User: What chemical problem does this site on the FeS cluster biogenesis domain-containing protein from Polycladomyces pose for a binder?

Expert: It mixes acidic, neutral polar and greasy side chains across a helix, strands and loops. A binder has to cover the nonpolar patches while giving partners to the polar groups it takes away from water.

User: The binder is a nanobody, and both chains are numbered sequentially, with no antibody scheme.

Target: MLELTRSAACQLHALLQEQGLNPQEVYLRFTHSGVACGGRFGFQVETSPQKKDQVIEREGLRFLVGETDRLLFREAHIDFSPSLLRGGFHIRTRGGFFGDTSSRQLFG

Starting nanobody: DVQLQASGGGSVQAGGSLRLSCVASQNINIFLLMGWYRQVPGSQRERVALITSGSSPVAGSVEGRFTISRDNAKNSIYLQMNNLKPEDSAVYYCRATRGRQYWGQGTQVTVSS

Co-folded model of the target and the binder:
């Protein structure tokens, strides 16, 4: 189950608005790289799901998880922290992946 | 500093076809989203078709009569418009988004019965 804190949801909506993106027009595909304890994640903006995508709706946002990533993100927890040192988005998954990204690097 | 140039509009009889082009001044893979919109006088701009750099280079729209496509080598997106109807008459605008929205100048499409 994907969990998105209110802080993260609010920040994602704000970022979409800054980019001029309507959350009802786009999907956010999870992307990731790196190792479990120091990875980076983000979103690819897409207009439609691919055939084997899992579509997840949370807080007015639509997410895509591809077939090969489904188990990794099945129980993901996404938060946003405004901290000066480690501010940004943080993800933790059941598979042990931890990822960070700044708001400026989140899309693409 | 992105410039978009839309072209390909014109007059056509109902049932005809037109192909709109939008050429960007930069590599189009930098945009999160590109697309076509249309507007008739006195109305809000209406979304016609959207495309992203990460999606298929071809997508359908408007009851399957329009197809948006992307050609990265030419820094262009296209709107192929088939089986045109009088209600498709409008000024068509292309749009690109990265950090802000960029709009092309419109190209007029006029469909006569």
């Amino acid at each position: 189950m994907l969990e998105l804190t209110r802080s993260a949801a609010c920040q994602l909506h704000a970022l979409l608005q800054e980019q001029g993106l309507n959350p009802q027009e786009v999907y956010l595909r999870f992307t990731h790289s790196g190792v479990a304890c120091g990875g980076r994640f983000g979103f690819q903006v897409e207009t439609s799901p691919q055939k084997k995508d899992q579509v997840i709706e949370r807080e007015g946002l639509r997410f895509l998880v591809g077939e090969t990533d489904r188990l990794l993100f099945r129980e993901a927890h996404i938060d946003f922290s405004p901290s000066l040192l480690r501010g940004g988005f943080h993800i933790r998954t059941r598979g042990g992946f931890f990822g960070d990204t700044s708001s400026r690097q989140l899309f693409g | 500093d992105v410039q978009l140039q839309a072209s390909g509009g014109g007059s056509v009889q109902a049932g005809g076809s037109l192909r709109l082009s939008c050429v960007a001044s930069q590599n189009i893979n930098i945009f999160l989203l590109m697309g076509w919109y249309r507007q008739v006088p006195g109305s809000q701009r209406e979304r016609v078709a959207l495309i992203t750099s990460g999606s298929s280079p071809v997508a359908g729209s408007v009851e399957g009569r329009f197809t948006i496509s992307r050609d990265n080598a030419k820094n262009s997106i296209y709107l192929q418009m088939n089986n045109l109807k009088p209600e498709d008459s409008a000024v068509y605008y292309c749009r690109a988004t990265r950090g802000r929205q960029y709009w092309g100048q419109g190209t007029q499409v006029t469909v006569s019965s």

What are the answers based on?

Expert: All structures and outcomes here are computed, with none measured. Each variant is compared with the parent, the best design up to that point.

User: Would L32→A, L50→W, R95→K and G99→T together be worth keeping?

Expert: No, predicted binding declines sharply, and no reliable pose emerges. In the parent, L32 in CDR1 rests against the target's Q19 and F107, and L50 in CDR2 against E25. In CDR3, R95 hydrogen-bonds to the target's G20 backbone, and the G99 backbone to Q19. All are altered at once, so none can be singled out.

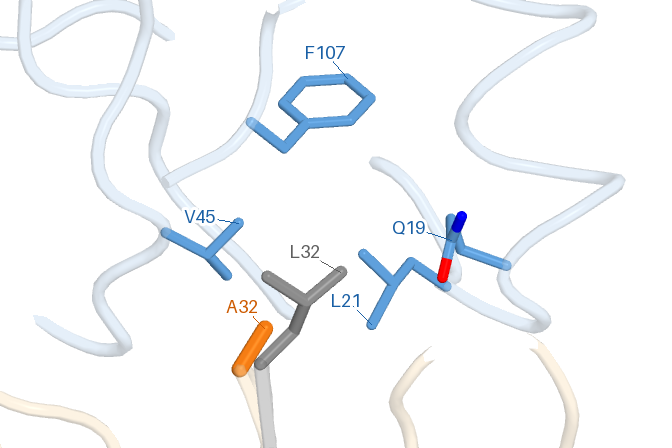
L32→A overlaid on the parent's pose near Q19, L21, V45 and F107, with the old side chain gray, the new one orange and target residues blue. Each close-up shows one of several predicted models, with close polar atoms joined by dashes; the description keeps to bonds found in a majority of the models.

User: Does N29→D sacrifice binding strength?

Expert: No, predicted strength is preserved. Neither residue at this CDR1 position keeps in contact with the target, so the added charge probably faces water. The parent stays.

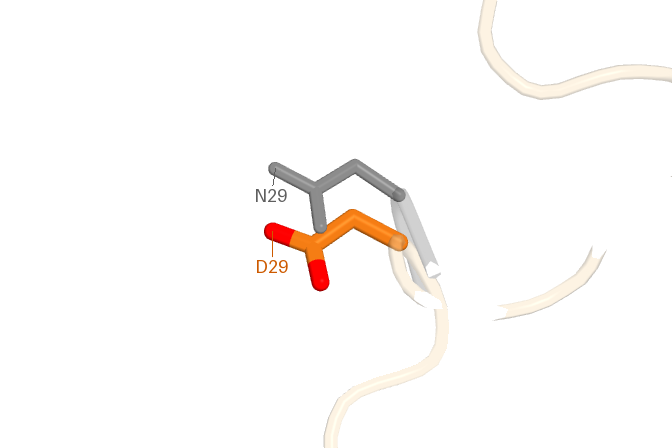
N29→D, with no target residue close enough to draw.

User: After S55→T, P57→S and T97→V, how well does it bind?

Expert: Better than before, by prediction, and this becomes the parent. In CDR2, S55 has no lasting contact, whereas T55 lies against the target's E46 and Q50 and hydrogen-bonds to both the side chain and backbone of T47. S57 now grazes T47, and the binder's S56 backbone gains a hydrogen bond to it. In CDR3, V97 settles against Q19 and L21, which threonine only brushes. Both the polar and the greasy gains may contribute.

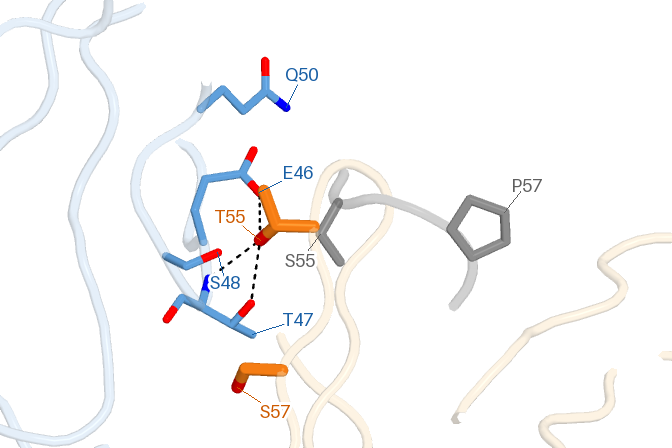
S55→T and P57→S beside the target's E46, T47, S48 and Q50.

User: I'm considering a variant with S56→T, G99→V and R100→L. Does it bind better or worse than the parent?

Expert: Much worse in the prediction, with no dependable pose. The parent's S56 and G99 use their backbones to hydrogen-bond to the target's T47 and Q19, while R100 only skims E18 and Q19. Branched side chains restrict the backbone and might disturb those bonds.

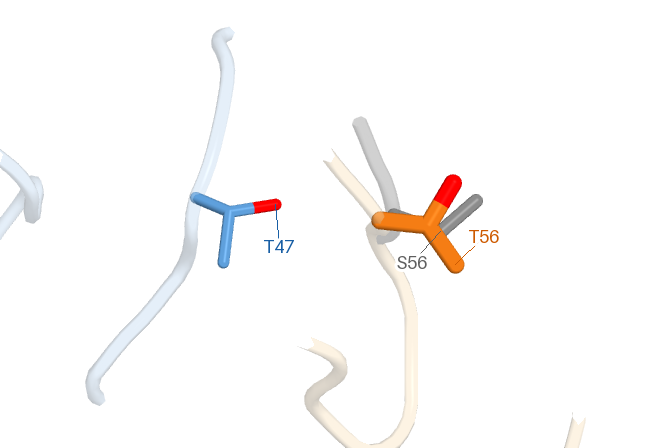
S56→T beside the target's T47.

User: Is binding lower or higher after L32→I, L33→F and S57→L?

Expert: Predicted binding is far lower, and the complex has no convincing arrangement. The parent's L32 meets the target's V45 and F107, L33 meets L21, and S57 brushes T47. The replacements are all hydrophobic, so greasiness alone seems insufficient, and shape may matter.

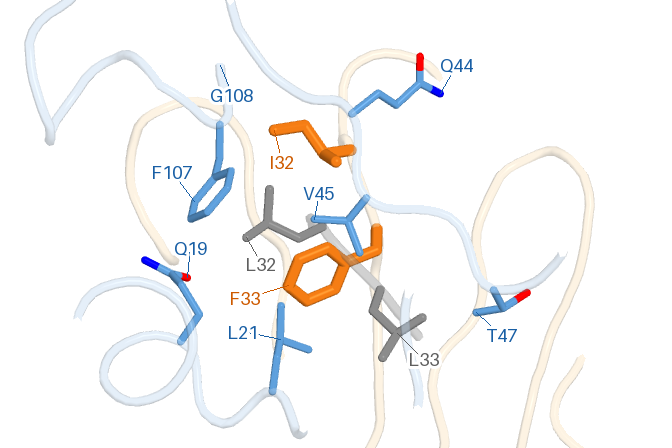
L32→I and L33→F among the target's Q19, L21, Q44, V45, T47, F107 and G108.

User: Would M34→L be worth adopting?

Expert: Not especially; predicted binding hardly changes. Neither side chain at this CDR1 position engages the target, and the parent keeps methionine.

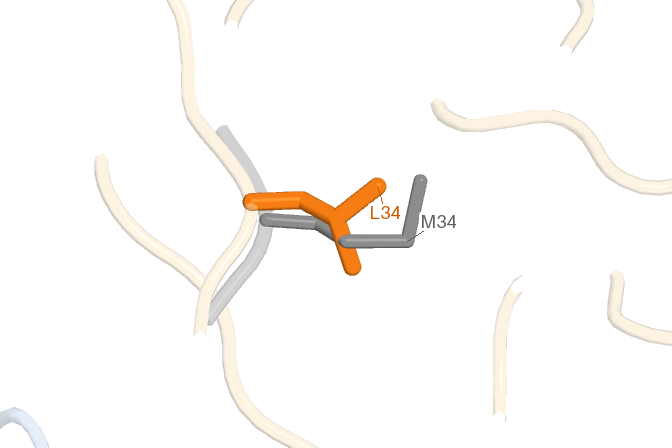
M34→L, with no target residue within drawing range.

User: Does L33→Y cost binding strength?

Expert: Yes, predicted strength drops. Tyrosine touches the target's L21 just as leucine does, so the contacts don't explain the loss. A flat, hydroxyl-bearing ring may fit this aliphatic neighbor less well.

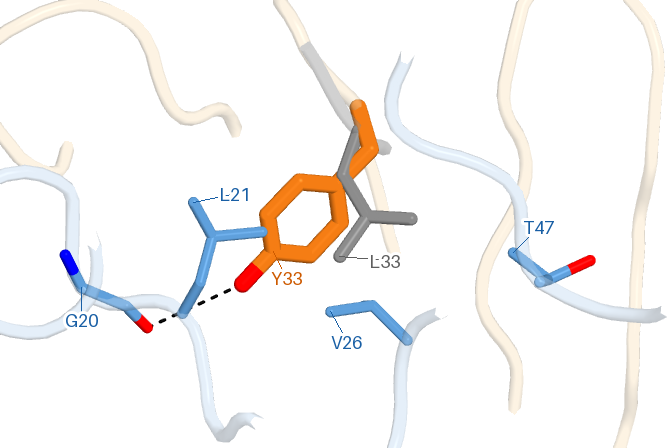
L33→Y near the target's G20, L21, V26 and T47.

User: How well does it bind after L33→V, R95→E and G99→V?

Expert: Probably far less well, as no credible pose is predicted. Valine shortens the binder's reach toward the target's L21 and replaces the glycine that bonds to Q19. This parent's R95 bonds to the G20 backbone and forms a salt bridge with E25. Glutamate would put like charges together there, a plausible but unisolated cause.

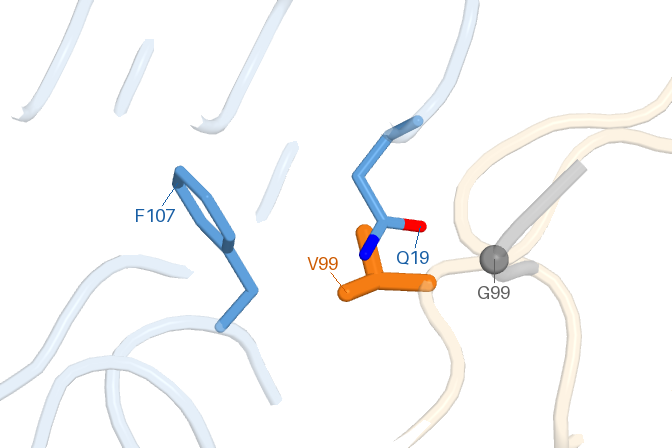
G99→V overlaid on the parent's pose near the target's Q19 and F107.

User: Does a variant with L33→G, L50→S, S56→P and S57→D bind better or worse?

Expert: Predicted binding is much worse, with no settled pose. The mutations remove the leucines that cover the target's L21 and T47. Proline also constrains the backbone that bonds to T47, and aspartate adds charge beside it. Any of these could hurt.

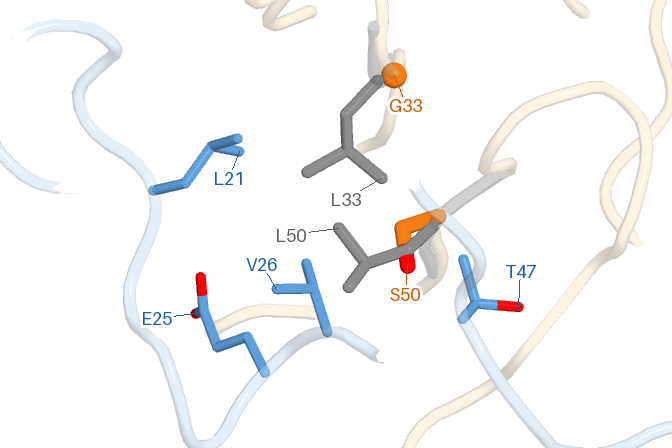
L50→S and L33→G overlaid on the parent's pose near the target's L21, E25, V26 and T47.

User: Is binding lower or higher after G54→N?

Expert: Higher in the prediction, and the mutation is carried forward. Glycine at this CDR2 position only grazes the target's Q50, while asparagine lies against E46 and hydrogen-bonds to it. An amide is a good donor for a carboxylate, which likely explains the gain from this lone mutation.

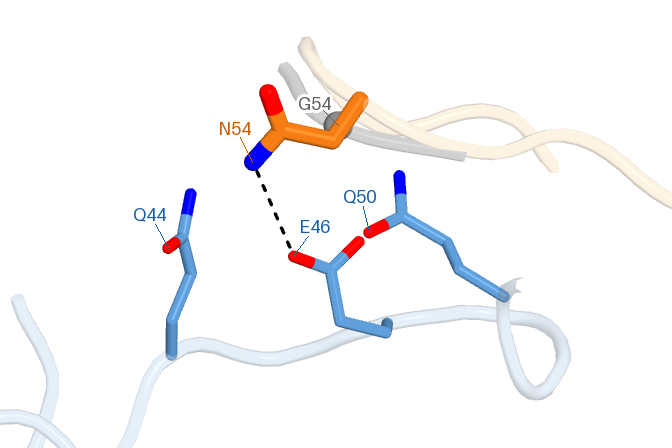
G54→N beside the target's Q44, E46 and Q50.

User: Would R100→F be worth keeping?

Expert: Not particularly; computed binding is about the same. Arginine only brushes the target's Q19, and phenylalanine finds no lasting partner, so little seems to depend on this side chain. R100 stays.

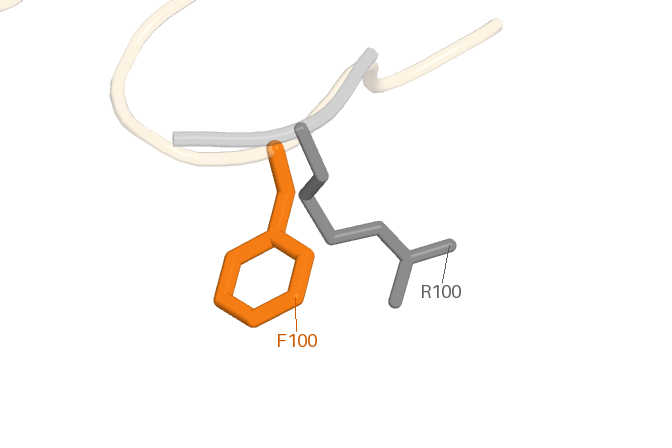
R100→F, with no target residue near enough to show.

User: Do N54→T, S57→H, G99→D and R100→N sacrifice strength?

Expert: Yes, predicted strength falls, and the binder adopts a different pose. T54 still touches the target's E46 but lacks asparagine's hydrogen bond, and H57 leaves T47. D99 trades Q19 for hydrogen bonds to Q11 and the F89 backbone, lying against F80, G88 and F89, while N100 skims F80 and G88. These new contacts apparently don't repay what is lost.

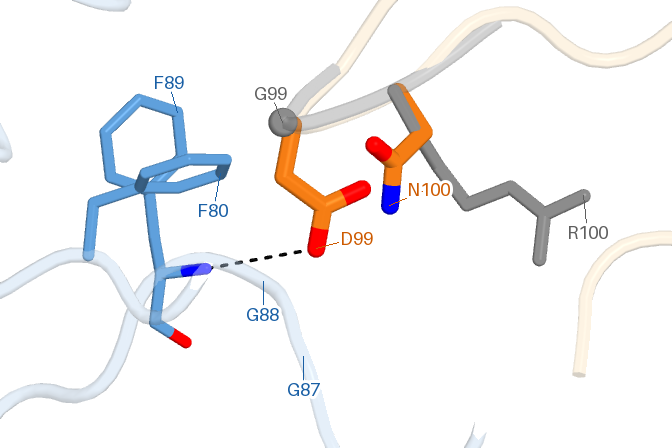
G99→D and R100→N near the target's F80, G87, G88 and F89, with the parent overlaid on the variant's pose.

User: After L32→V, L50→R and G99→Y, how well does it bind?

Expert: Probably much less well; the prediction finds no trustworthy pose. Valine shortens the side chain facing the target's V45 and F107, arginine brings a long, charged group to the contact with T47, and tyrosine adds bulk where glycine bonds to Q19. Their effects can't be separated.

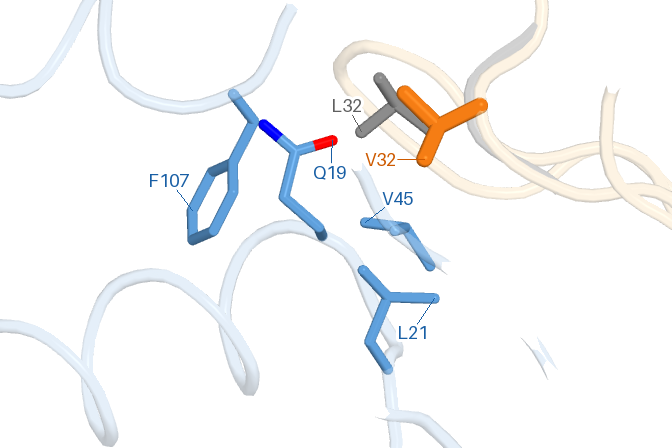
L32→V overlaid on the parent's pose near the target's Q19, L21, V45 and F107.

User: What about L32→V, S53→Q, G99→N and Q101→E: better or worse?

Expert: Better; predicted binding improves, and this becomes the parent. V32 keeps the target's V45 and exchanges F107 for G108. Q53 loses serine's faint contact with Q44, N99 gives up the backbone bond to Q19 for light contacts with E18, Q19 and R104, and E101 skims Q19 and G20 as glutamine does. The contacts don't explain the gain. They do come with a lesson: V32 can be accommodated, so the previous variant's loss likely involves R50 or Y99.

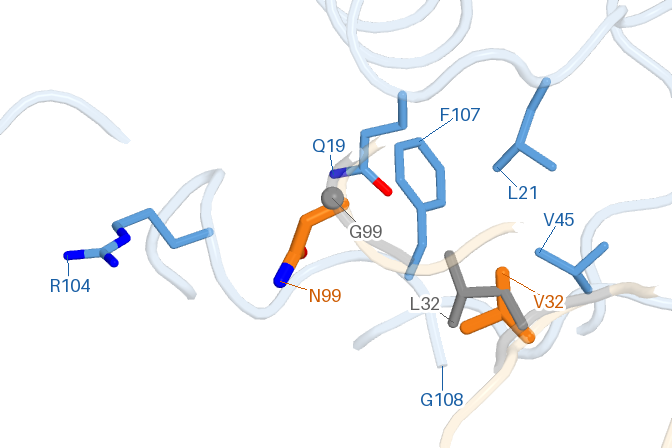
L32→V and G99→N among the target's Q19, L21, V45, R104, F107 and G108.

User: Is binding lower or higher after I30→S?

Expert: Neither; it is predicted to be essentially the same. This CDR1 position makes no lasting target contact with either residue, and the parent keeps isoleucine.

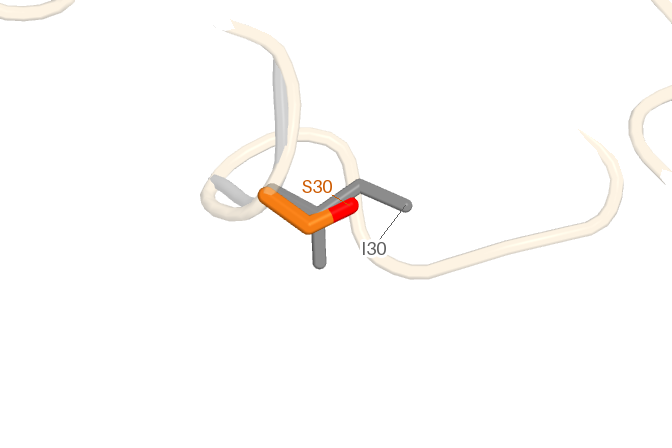
I30→S, with no target residue close enough to draw.

User: Would V32→S be worth adopting?

Expert: No, predicted binding declines. Serine still touches the target's V45 but loses G108. The binder's L33 picks up V45, yet L50 slips from T47 and N54 no longer lies snugly against E46. A small polar residue probably covers V45 less well and lets the interface shift.

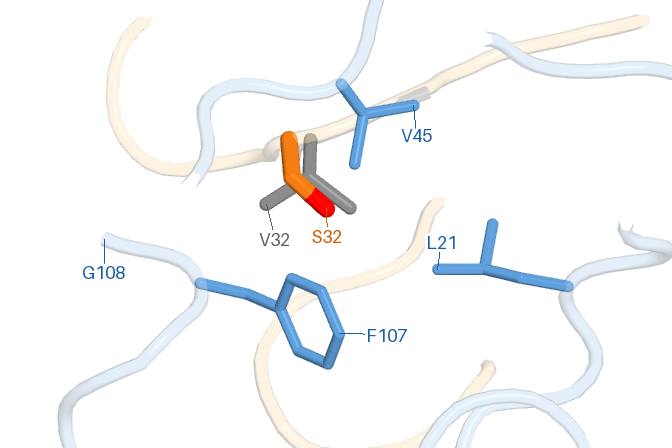
V32→S near the target's L21, V45, F107 and G108.

User: Does V32→Y sacrifice strength?

Expert: Yes, predicted strength is lower. Tyrosine reaches the target's Q19, V45 and F107 and hydrogen-bonds to the F107 backbone, while the binder's N99 backbone gains a bond to Q19. But N54 loses its close fit with E46, and T55 its fit with Q50. The ring may gain local contacts at the expense of CDR2.

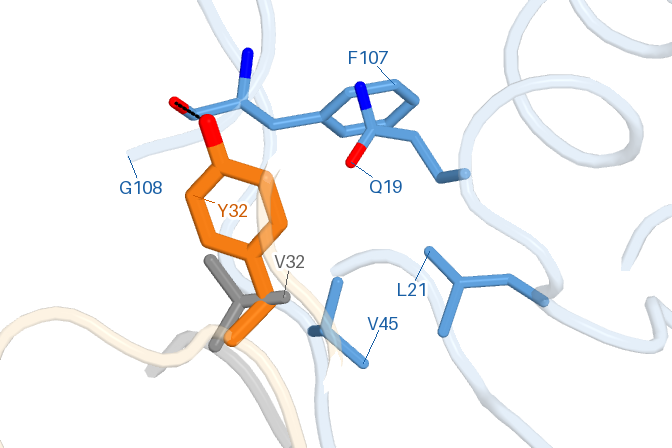
V32→Y near the target's Q19, L21, V45, F107 and G108.

User: How well does it bind after N29→D, N54→Y and T55→S?

Expert: Less well, by prediction. Y54 leaves the target's E46 for Q44. S55 keeps the hydrogen bonds to T47 but loses E46 and Q50, and the binder's T52 loses its bond to E46 too. D29 makes no contact and is neutral when tried alone, so the lost grip on E46 is the likely cause.

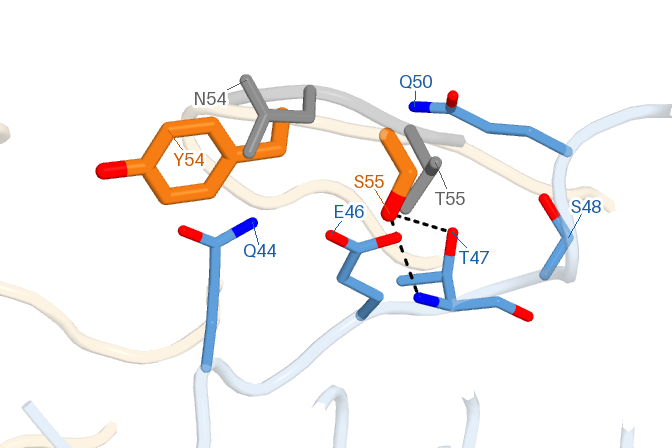
T55→S and N54→Y beside the target's Q44, E46, T47, S48 and Q50.

User: Does a variant with R95→Y, V97→I, N99→R and E101→Y bind better or worse?

Expert: Far worse in the prediction, with no reliable pose. It removes the arginine that bonds to the target's G20 backbone and enlarges the valine against L21. It also puts bulky residues where N99 and E101 skim Q19 and its neighbors, including the positive R104 near position 99. Crowding or repulsion could contribute.

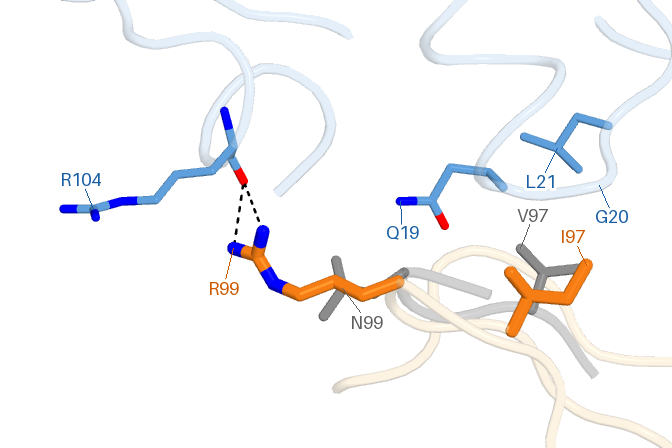
N99→R and V97→I near the target's Q19, G20, L21 and R104.

User: Which design is best overall?

Expert: The one carrying L32→V, S53→Q, G54→N, S55→T, P57→S, T97→V, G99→N and Q101→E. It is predicted to bind far better than the start, though its modelled interface is only moderately confident.

Final nanobody: DVQLQASGGGSVQAGGSLRLSCVASQNINIFVLMGWYRQVPGSQRERVALITQNTSSVAGSVEGRFTISRDNAKNSIYLQMNNLKPEDSAVYYCRAVRNREYWGQGTQVTVSS

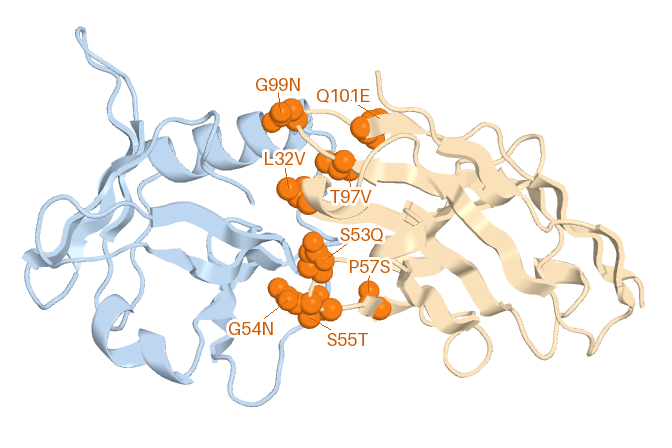
The final complex, with the target pale blue, the binder pale orange and the side chains that differ from the start as orange spheres.

User: So what does this target want from a binder?

Expert: The predictions favor small, neutral hydrogen-bonding residues in CDR2. The binder's T52, N54 and T55 surround the target's E46, while T55 and the S56 backbone hold T47. N54 has the clearest support, because it helps as a single mutation.

They also favor aliphatic side chains of modest size: V32 against the target's V45 and G108, L33 and V97 against L21, and L50 against E25 and T47. The binder's R95 bonds to the G20 backbone, and the framework's Y37 and R47 meet E25 with a hydrogen bond and a salt bridge, though their importance is never tested in isolation.

The predictions argue against tyrosine at binder position 32 or 33, serine at 32, and changes that loosen the hold on E46. Replacing L50 or R95, or putting a β-branched or large residue at 99, accompanies large losses, but always alongside other mutations. The single changes tried at 29, 30, 34 and 100 make little predicted difference.